Client: The target is a group-specific protein from Lysinibacillus, possibly a single domain of it, and the binder is a nanobody.

Target sequence: MYSNTANMLKQTNNLINALKKLKQNLSFVKLYINSDRILAIYFLSNAYSDFNLFKTIYLSVTPGDQTIDKFLQEYEKFFVEVNKYLEVFNDDSVAEDRLHKEVLFAINELERYLLNLLDVYR

Starting nanobody: EVQLVESGGGLVQPGRSLTLSCAASGFDIDVFVMGWYRQAPGKQRELVAAIMDDFTASADSVKGRFTISRDNAKNSIYLQMNSLRPEDTALYYCAAHSIDDADLTYWGQGTQVTVSS

Predicted complex (target, then binder):
């Protein structure tokens, strides 16, 4: 979002789309985490790919945004925690539910921020 | 008012097919993970199939026989059930799981499928 208005609109939309796909895959993780661990891991790897796509787009266009940088730091901690949960296979649905809600809240706040940026460039 | 209304259930012979429909109103299914669940008497409700955009997943017990699909223009999802077996007998529910709010799930009233000779 730094070369011209049309490019900024395009890349902001690409960031928003990556967050939508991330939320979609996390929803499937939630649905399967207690019933089909292998399928939940598959969807978690898709979520990790969506996060990496988001990071790649951001770093290529608008590095240095404090709001996005904070989200990236917080979200990397989430993957570490979820991987530890899955590795130990702890049937603690309360801890899993809390982690999912915290991550979703952070994603929704970032999506709101990006939608505001999109309105500025329009 | 939010509603999910299932239809298409009935009594069928083993080996036959049925298509279940679920029409949603009061919300847009486009931003939900939509699913079909079933509950047989004396058993827990189980996820049969789920769909979001291009991604689908189904329970092992129905793979190759049941296909979930969606039509966003009709705000509806479907479950095509082929090669029906007596163990598929259950009350089938449509559900909508929000991708934006982890606590938000809408449920339908259910449609009965009975597979019997």
């Amino acid at each position: 979002m730094y070369s011209n208005t049309a490019n900024m609109l395009k890349q902001t939309n690409n960031l928003i789309n990556a967050l939508k796909k991330l939320k979609q895959n996390l929803s499937f993780v939630k649905l399967y985490i207690n019933s089909d661990r292998i399928l939940a891991i598959y969807f978690l790897s898709n979520a990790y790919s969506d996060f990496n796509l988001f990071k790649t787009i951001y770093l290529s266009v608008t590095p240095g945004d404090q709001t996005i940088d904070k989200f990236l730091q917080e979200y990397e901690k989430f993957f570490v925690e979820v991987n530890k949960y899955l590795e130990v296979f702890n049937d603690d649905s309360v801890a899993e539910d809390r982690l999912h809600k915290e991550v979703l809240f952070a994603i929704n706040e970032l999506e709101r921020y990006l939608l505001n940026l999109l309105d500025v460039y329009r | 008012e939010v509603q999910l209304v299932e239809s298409g259930g009935g009594l069928v012979q083993p080996g036959r097919s049925l298509t279940l429909s679920c029409a949603a109103s009061g919300f847009d299914i486009d931003v939900f993970v939509m699913g079909w669940y079933r509950q047989a008497p004396g058993k827990q409700r189980e996820l049969v199939a789920a769909i979001m955009d291009d991604f689908t997943a189904s329970a092992d017990s129905v793979k190759g026989r049941f296909t979930i699909s969606r039509d966003n223009a009709k705000n509806s999802i479907y479950l095509q059930m082929n090669s029906l077996r007596p163990e598929d007998t259950a009350l089938y529910y449509c559900a909508a799981h929000s991708i934006d709010d982890a606590d938000l799930t809408y449920w339908g009233q259910g449609t009965q499928v009975t597979v019997s000779s």

What is the site like?

Consultant: It is mostly helical. The nanobody's CDR2 loop meets target Gln24, Phe28 and Tyr32, while CDR3 reaches a charged region including target Lys23 and Lys101. The structures are modelled, so every binding effect is a prediction rather than a measurement. Numbering is sequential along each chain, not an antibody scheme. Each variant makes replacements in the baseline, the best nanobody so far.

Client: Does the Asp30Gln and Ala57Trp variant bind more tightly than the baseline?

Consultant: No, predicted binding is weaker. Binder Asp30 has no steady contact, while Ala57 rests against target Tyr32. Tryptophan may be too bulky there, but the variant has no reliable pose to confirm that.

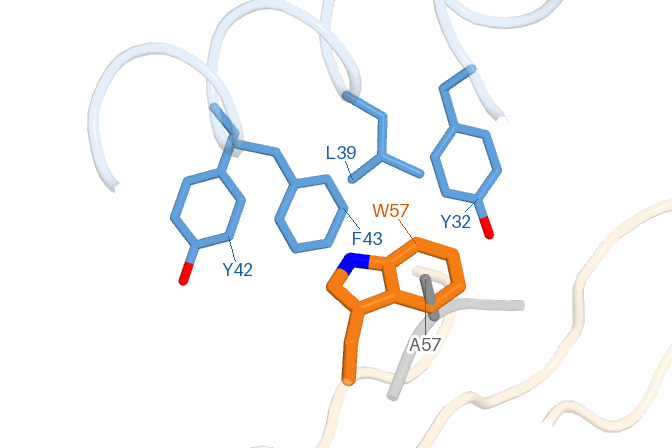
Ala57Trp, with the old side chain gray and the new one orange, beside target Tyr32, Leu39, Tyr42 and Phe43 in blue. Throughout, dashed lines are the polar contacts of just the one model drawn; the description keeps to bonds found in a majority of the models.

Client: Is Asp53Ser with Ala102Val predicted to be an improvement?

Consultant: No, a step backward. In the baseline, Asp53 hydrogen-bonds to target Gln24 and Ala102 lies against target Lys101. Serine might lose that bond, or branched valine might fit poorly; the new contacts are uncertain.

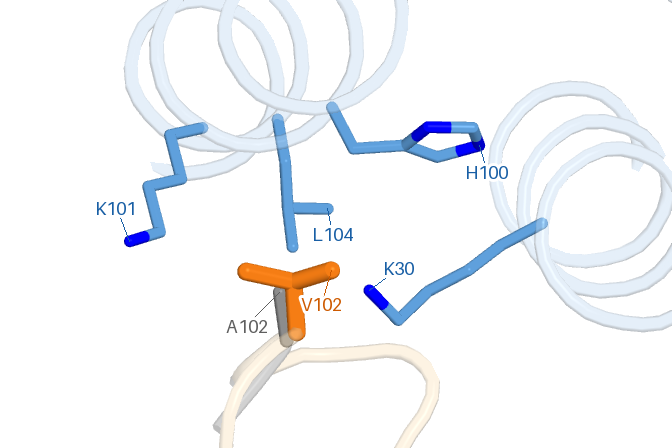
Ala102Val near target His100, Lys101 and Leu104.

Client: What's the binding outcome of Asp30Tyr with Ala102Gln?

Consultant: A predicted reduction. Binder Asp30 has no regular partner to lose, so the longer glutamine beside target Lys101 is a plausible cause. Without a dependable pose, though, the tyrosine cannot be cleared.

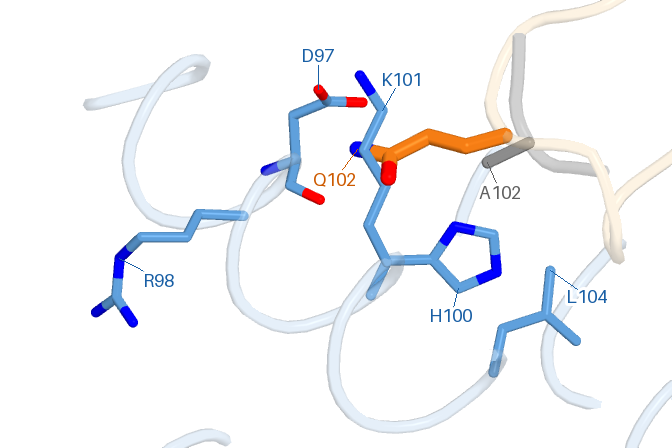
Ala102Gln overlaid on the baseline pose, near target Asp97, His100 and Lys101.

Client: Would Ile51Trp with Asp100His be worth keeping?

Consultant: No, modelled binding declines. Binder Ile51 only grazes target Phe28, but Asp100 forms a salt bridge with target Lys23 and a backbone hydrogen bond to target Asn108. Histidine gives up the negative charge and tryptophan adds bulk. Either could hurt, and the variant's placement is unresolved.

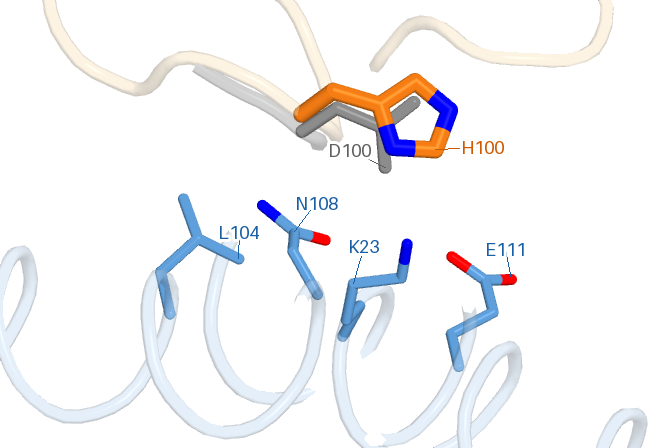
Asp100His overlaid on the baseline pose, near target Lys23, Asn108 and Glu111.

Client: Is His97Met with Ile99Tyr good or bad news for binding?

Consultant: Bad news, by prediction. Binder His97 sits against target Leu31, and Ile99 against target Lys23. Both replacements change shape and may disturb that fit, though no trustworthy pose shows how.

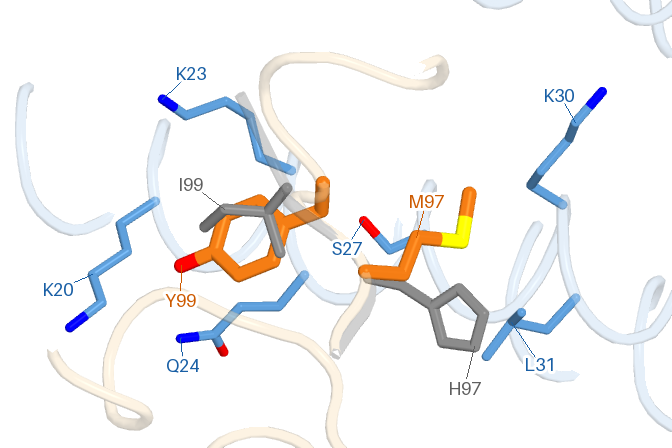
His97Met and Ile99Tyr overlaid on the baseline pose, near target Lys23, Ser27 and Leu31.

Client: Does the Ile99Trp and Asp100Trp variant bind more tightly?

Consultant: No, it is expected to bind more weakly. Both original residues engage target Lys23. Two large rings remove the charge pairing and may crowd the helix, although where they settle is unclear.

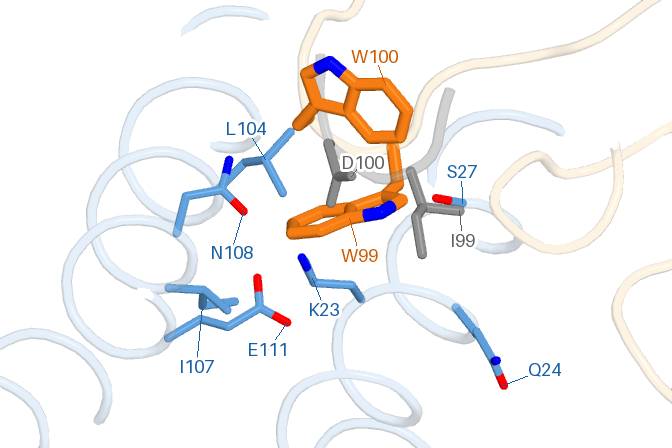
Ile99Trp and Asp100Trp overlaid on the baseline pose, near target Lys23, Gln24 and Asn108.

Client: Is Val31Asp with Phe55Ser predicted to be an improvement?

Consultant: Yes, a large one, and both replacements enter the baseline. Binder Val31 has no stable contact, whereas Asp31 just reaches target Lys20, an opposite charge. Binder Ser55 still touches target Phe28, as the phenylalanine does. Charge attraction, relief of crowding or both could explain the gain.

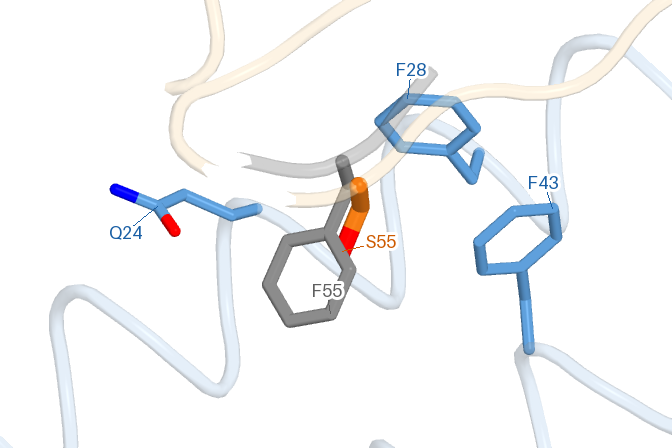
Phe55Ser near target Gln24, Phe28 and Phe43.

Client: What's the binding outcome of Asp100Glu with Asp101Glu?

Consultant: A large predicted reduction, with no reliable pose. Binder Asp100 pairs with target Lys23, and Asp101 brushes target Leu104. Both charges are preserved, which suggests that side-chain length matters in this stretch of CDR3.

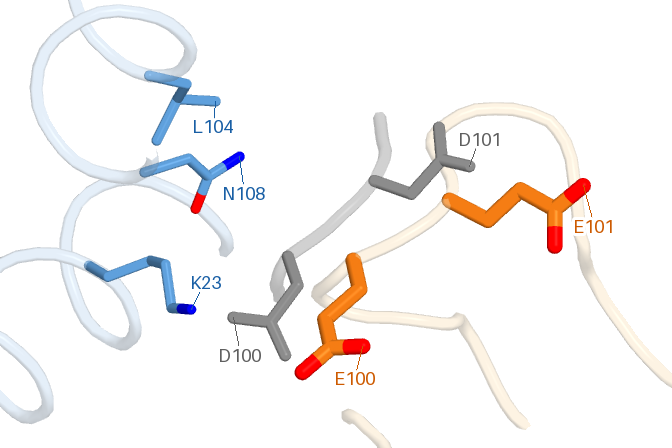
Asp100Glu and Asp101Glu near target Lys23, Leu104 and Asn108.

Client: Would Asp30Tyr with Ser98Gly be worth keeping?

Consultant: No, computed binding declines sharply. In this baseline, Asp30 lightly touches target Lys20, and Ser98 target Ser27. Such slight contacts don't explain the drop, and the new ones are uncertain. Losing an acid near lysine or loosening CDR3 with glycine might contribute.

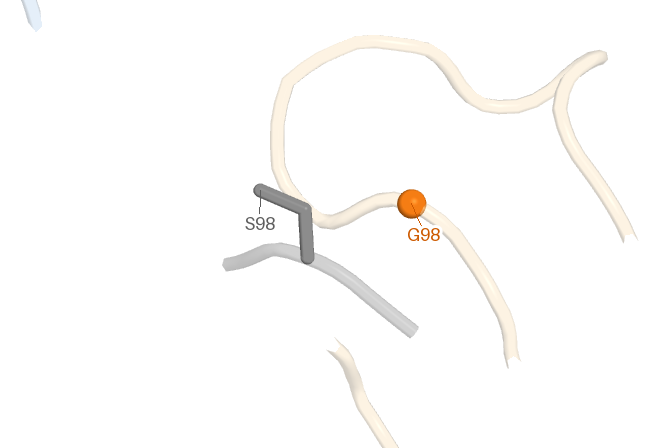
Ser98Gly, with no target residue close enough to be drawn.

Client: Is Ile99Val with Asp103Asn good or bad news?

Consultant: Very bad news for predicted binding. Binder Ile99 now lies against target Lys20, Lys23 and Gln24, and valine is shorter. Binder Asp103 forms a salt bridge with target Lys101, despite nearby target Asp97, and asparagine cannot do that. Either loss could matter; the variant cannot be placed with confidence.

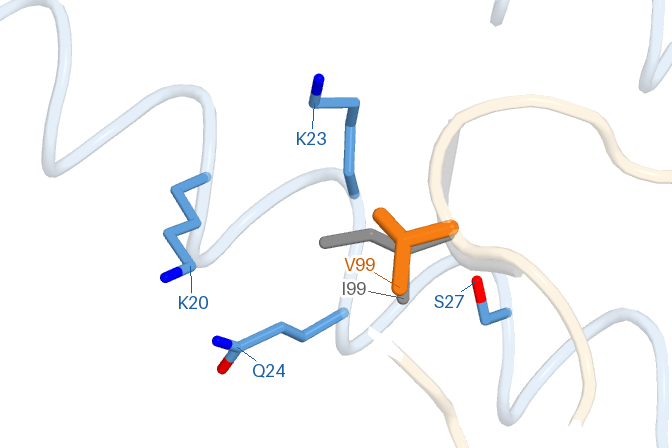
Ile99Val overlaid on the baseline pose, near target Lys20, Lys23 and Gln24.

Client: Does the Ser55Leu and Ala102Asp variant bind more tightly?

Consultant: Yes, it is predicted to, and it becomes the baseline. Binder Leu55 keeps the contact with target Phe28, offering the ring a nonpolar partner. Where binder Ala102 simply touches target Lys101, Asp102 adds a salt bridge to it and a hydrogen bond to target His100, though it sits near the like-charged target Asp97. Elsewhere, binder Asp53 loses a salt bridge to target Lys21. The credit cannot be divided.

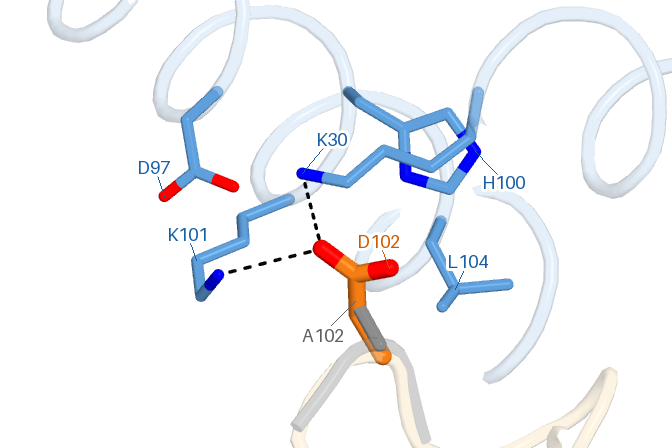
Ala102Asp near target Asp97, His100 and Lys101.

Client: Is Met52Gly with Asp102Ala predicted to be an improvement?

Consultant: Yes, an improvement, and both carry forward. Restoring binder Ala102 gives up those polar bonds but removes an acid near target Asp97. Binder Met52 presses on target Gln24 and Phe28, while glycine hardly reaches them. Its neighbour Asp53 gains packing and a backbone hydrogen bond with target Gln24, so glycine may let CDR2 settle closer.

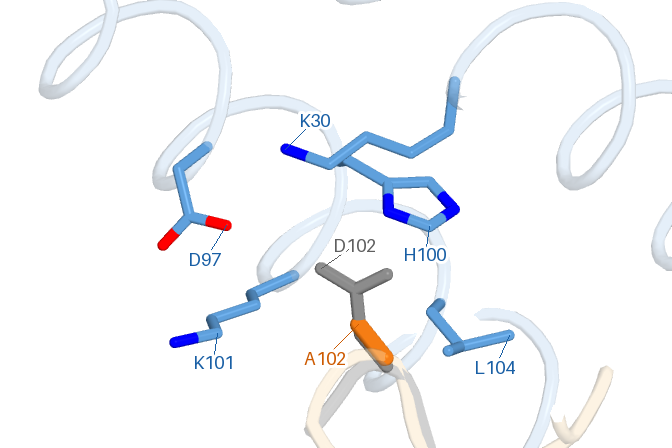
Asp102Ala near target Asp97, His100 and Lys101.

Client: What's the binding outcome of Ile29Leu with Ile99Val?

Consultant: No meaningful shift is predicted, so the baseline stays. Binder position 29 has no steady contact either way. Val99 keeps target Gln24 but lets go of Lys20 and Lys23. Binder Asp53 loses a hydrogen bond to target Gln24, while Leu55 gains contact with target Gln24 and Asn25. Valine seems tolerable, which points toward Asp103Asn in the earlier pairing, though that baseline differs.

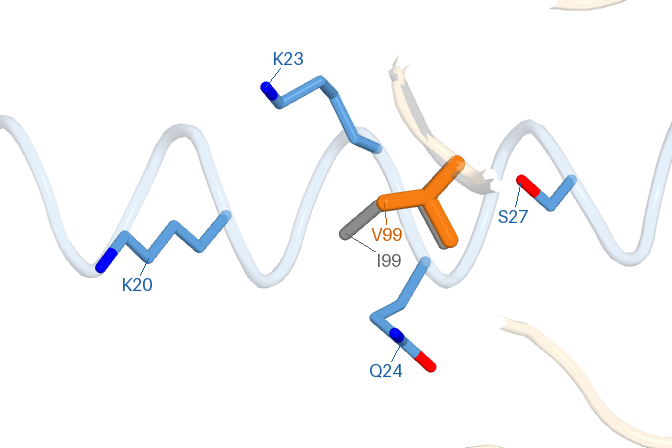
Ile99Val near target Lys20, Lys23, Gln24 and Ser27.

Client: Would Ser98Arg with Asp100Ile be worth keeping?

Consultant: No, predicted binding falls steeply. Binder Arg98 loses serine's light touch on target Ser27 and finds no steady partner. Ile100 leans on target Asn108, but without the backbone hydrogen bond or the salt bridge to target Lys23. Binder Asp53 also loses part of its hold on target Gln24. The missing polar bonds are a likely cause, though arginine may contribute.

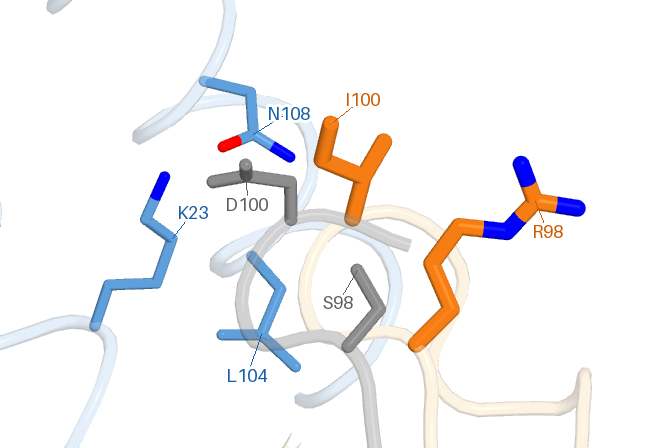
Ser98Arg and Asp100Ile, with target Lys23, Leu104 and Asn108.

Client: Is Ala50Gly with Leu55Pro good or bad news?

Consultant: Neither, in the predictions, and the baseline stands. Binder Ala50 rests on target Phe28, whereas glycine only skims Phe28 and Tyr32. Binder Ala57 also loses that phenylalanine, but Pro55 covers it as leucine does, perhaps preserving enough nonpolar contact.

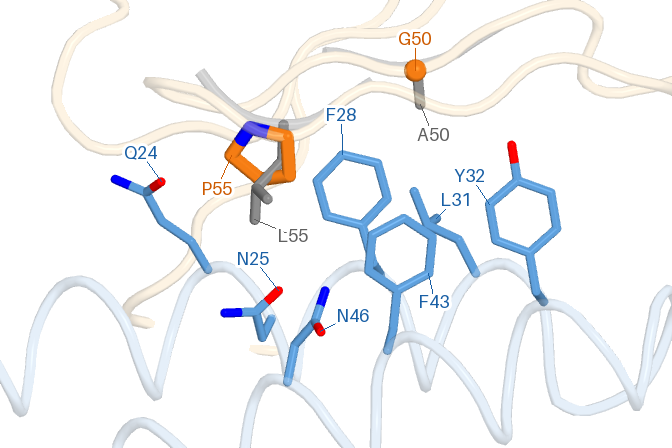
Ala50Gly and Leu55Pro near target Gln24, Phe28 and Tyr32.

Client: Does the Asp53Gln and Ile99Tyr variant bind more tightly?

Consultant: No, computed binding is weaker. Of aspartate's contacts with target Gln24, binder Gln53 keeps only the backbone hydrogen bond. Tyr99 trades target Lys20 for Ser27. New contacts from binder Val33, Asp54 and Leu55 apparently don't compensate. Each variant so far with an aromatic at 99 fares worse, though always alongside another replacement.

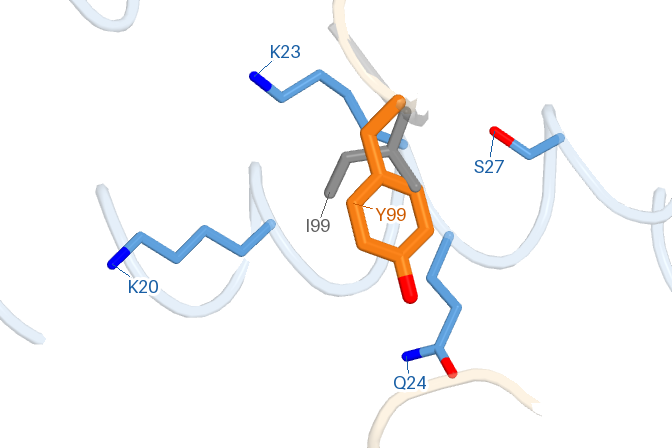
Ile99Tyr near target Lys20, Lys23, Gln24 and Ser27.

Client: Is Asp53Gly with Asp100Asn predicted to be an improvement?

Consultant: No, roughly equal, so neither is adopted. Binder Gly53 gives up the hydrogen bonds to target Gln24, while Leu55 picks up target Gln24 and Asn25. Binder Asn100 keeps the backbone bond to target Asn108 and swaps the salt bridge with target Lys23 for a hydrogen bond. Removing a negative charge near target Glu111 may offset that swap.

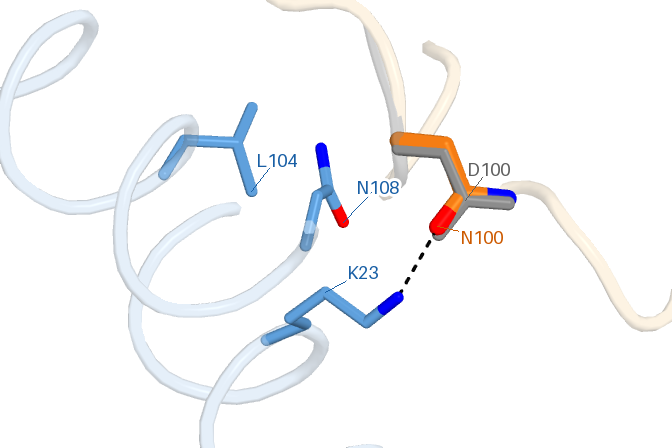
Asp100Asn near target Lys23, Leu104 and Asn108.

Client: What's the binding outcome of Gly52Ile with Ala57Val?

Consultant: A large predicted reduction. Binder Ile52 fills the space against target Gln24 and Phe28, but Asp53 loses its packing and backbone bond with Gln24, while regaining the salt bridge to target Lys21. Binder Ala57 nestles among target Phe28, Tyr32, Leu39 and Phe43; valine loses Leu39. Extra bulk at either position may push CDR2 out of place.

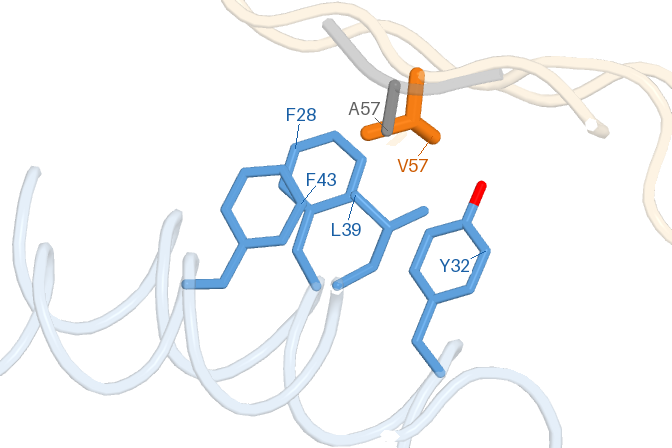
Ala57Val near target Phe28, Tyr32, Leu39 and Phe43.

Client: Which design is best overall?

Consultant: The baseline carrying Val31Asp, Met52Gly and Phe55Leu relative to the start, with alanine restored at 102. It is predicted to bind far better than the starting nanobody, and its interface is modelled with confidence.

Final sequence: EVQLVESGGGLVQPGRSLTLSCAASGFDIDDFVMGWYRQAPGKQRELVAAIGDDLTASADSVKGRFTISRDNAKNSIYLQMNSLRPEDTALYYCAAHSIDDADLTYWGQGTQVTVSS

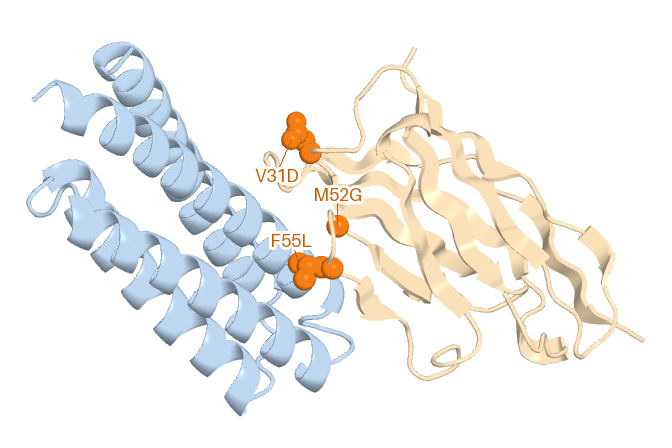
The whole final complex, target pale blue and binder pale orange, with side chains that differ from the start as orange spheres.

Client: What does this target want from a binder?

Consultant: The predictions favor modest nonpolar side chains around target Phe28 and Tyr32, supplied by binder Val33, Leu47, Ala50, Leu55 and Ala57. Glycine at binder position 52 appears to leave room for Asp53 to meet target Gln24.

They also favor acids facing the lysines: in the best design, binder Asp31, Asp100 and Asp103 form salt bridges with target Lys20, Lys23 and Lys101, respectively. Binder position 100 seems to need a short polar side chain, with asparagine tolerated. Isoleucine or valine suits 99, and alanine or aspartate appears at 102 in the improved designs.

They disfavor variants with added bulk at binder positions 52 and 57, aromatics at 99, longer or nonpolar residues at 100, valine or glutamine at 102, or loss of the charge at 103. Because the replacements come in pairs, each single-position preference remains an inference.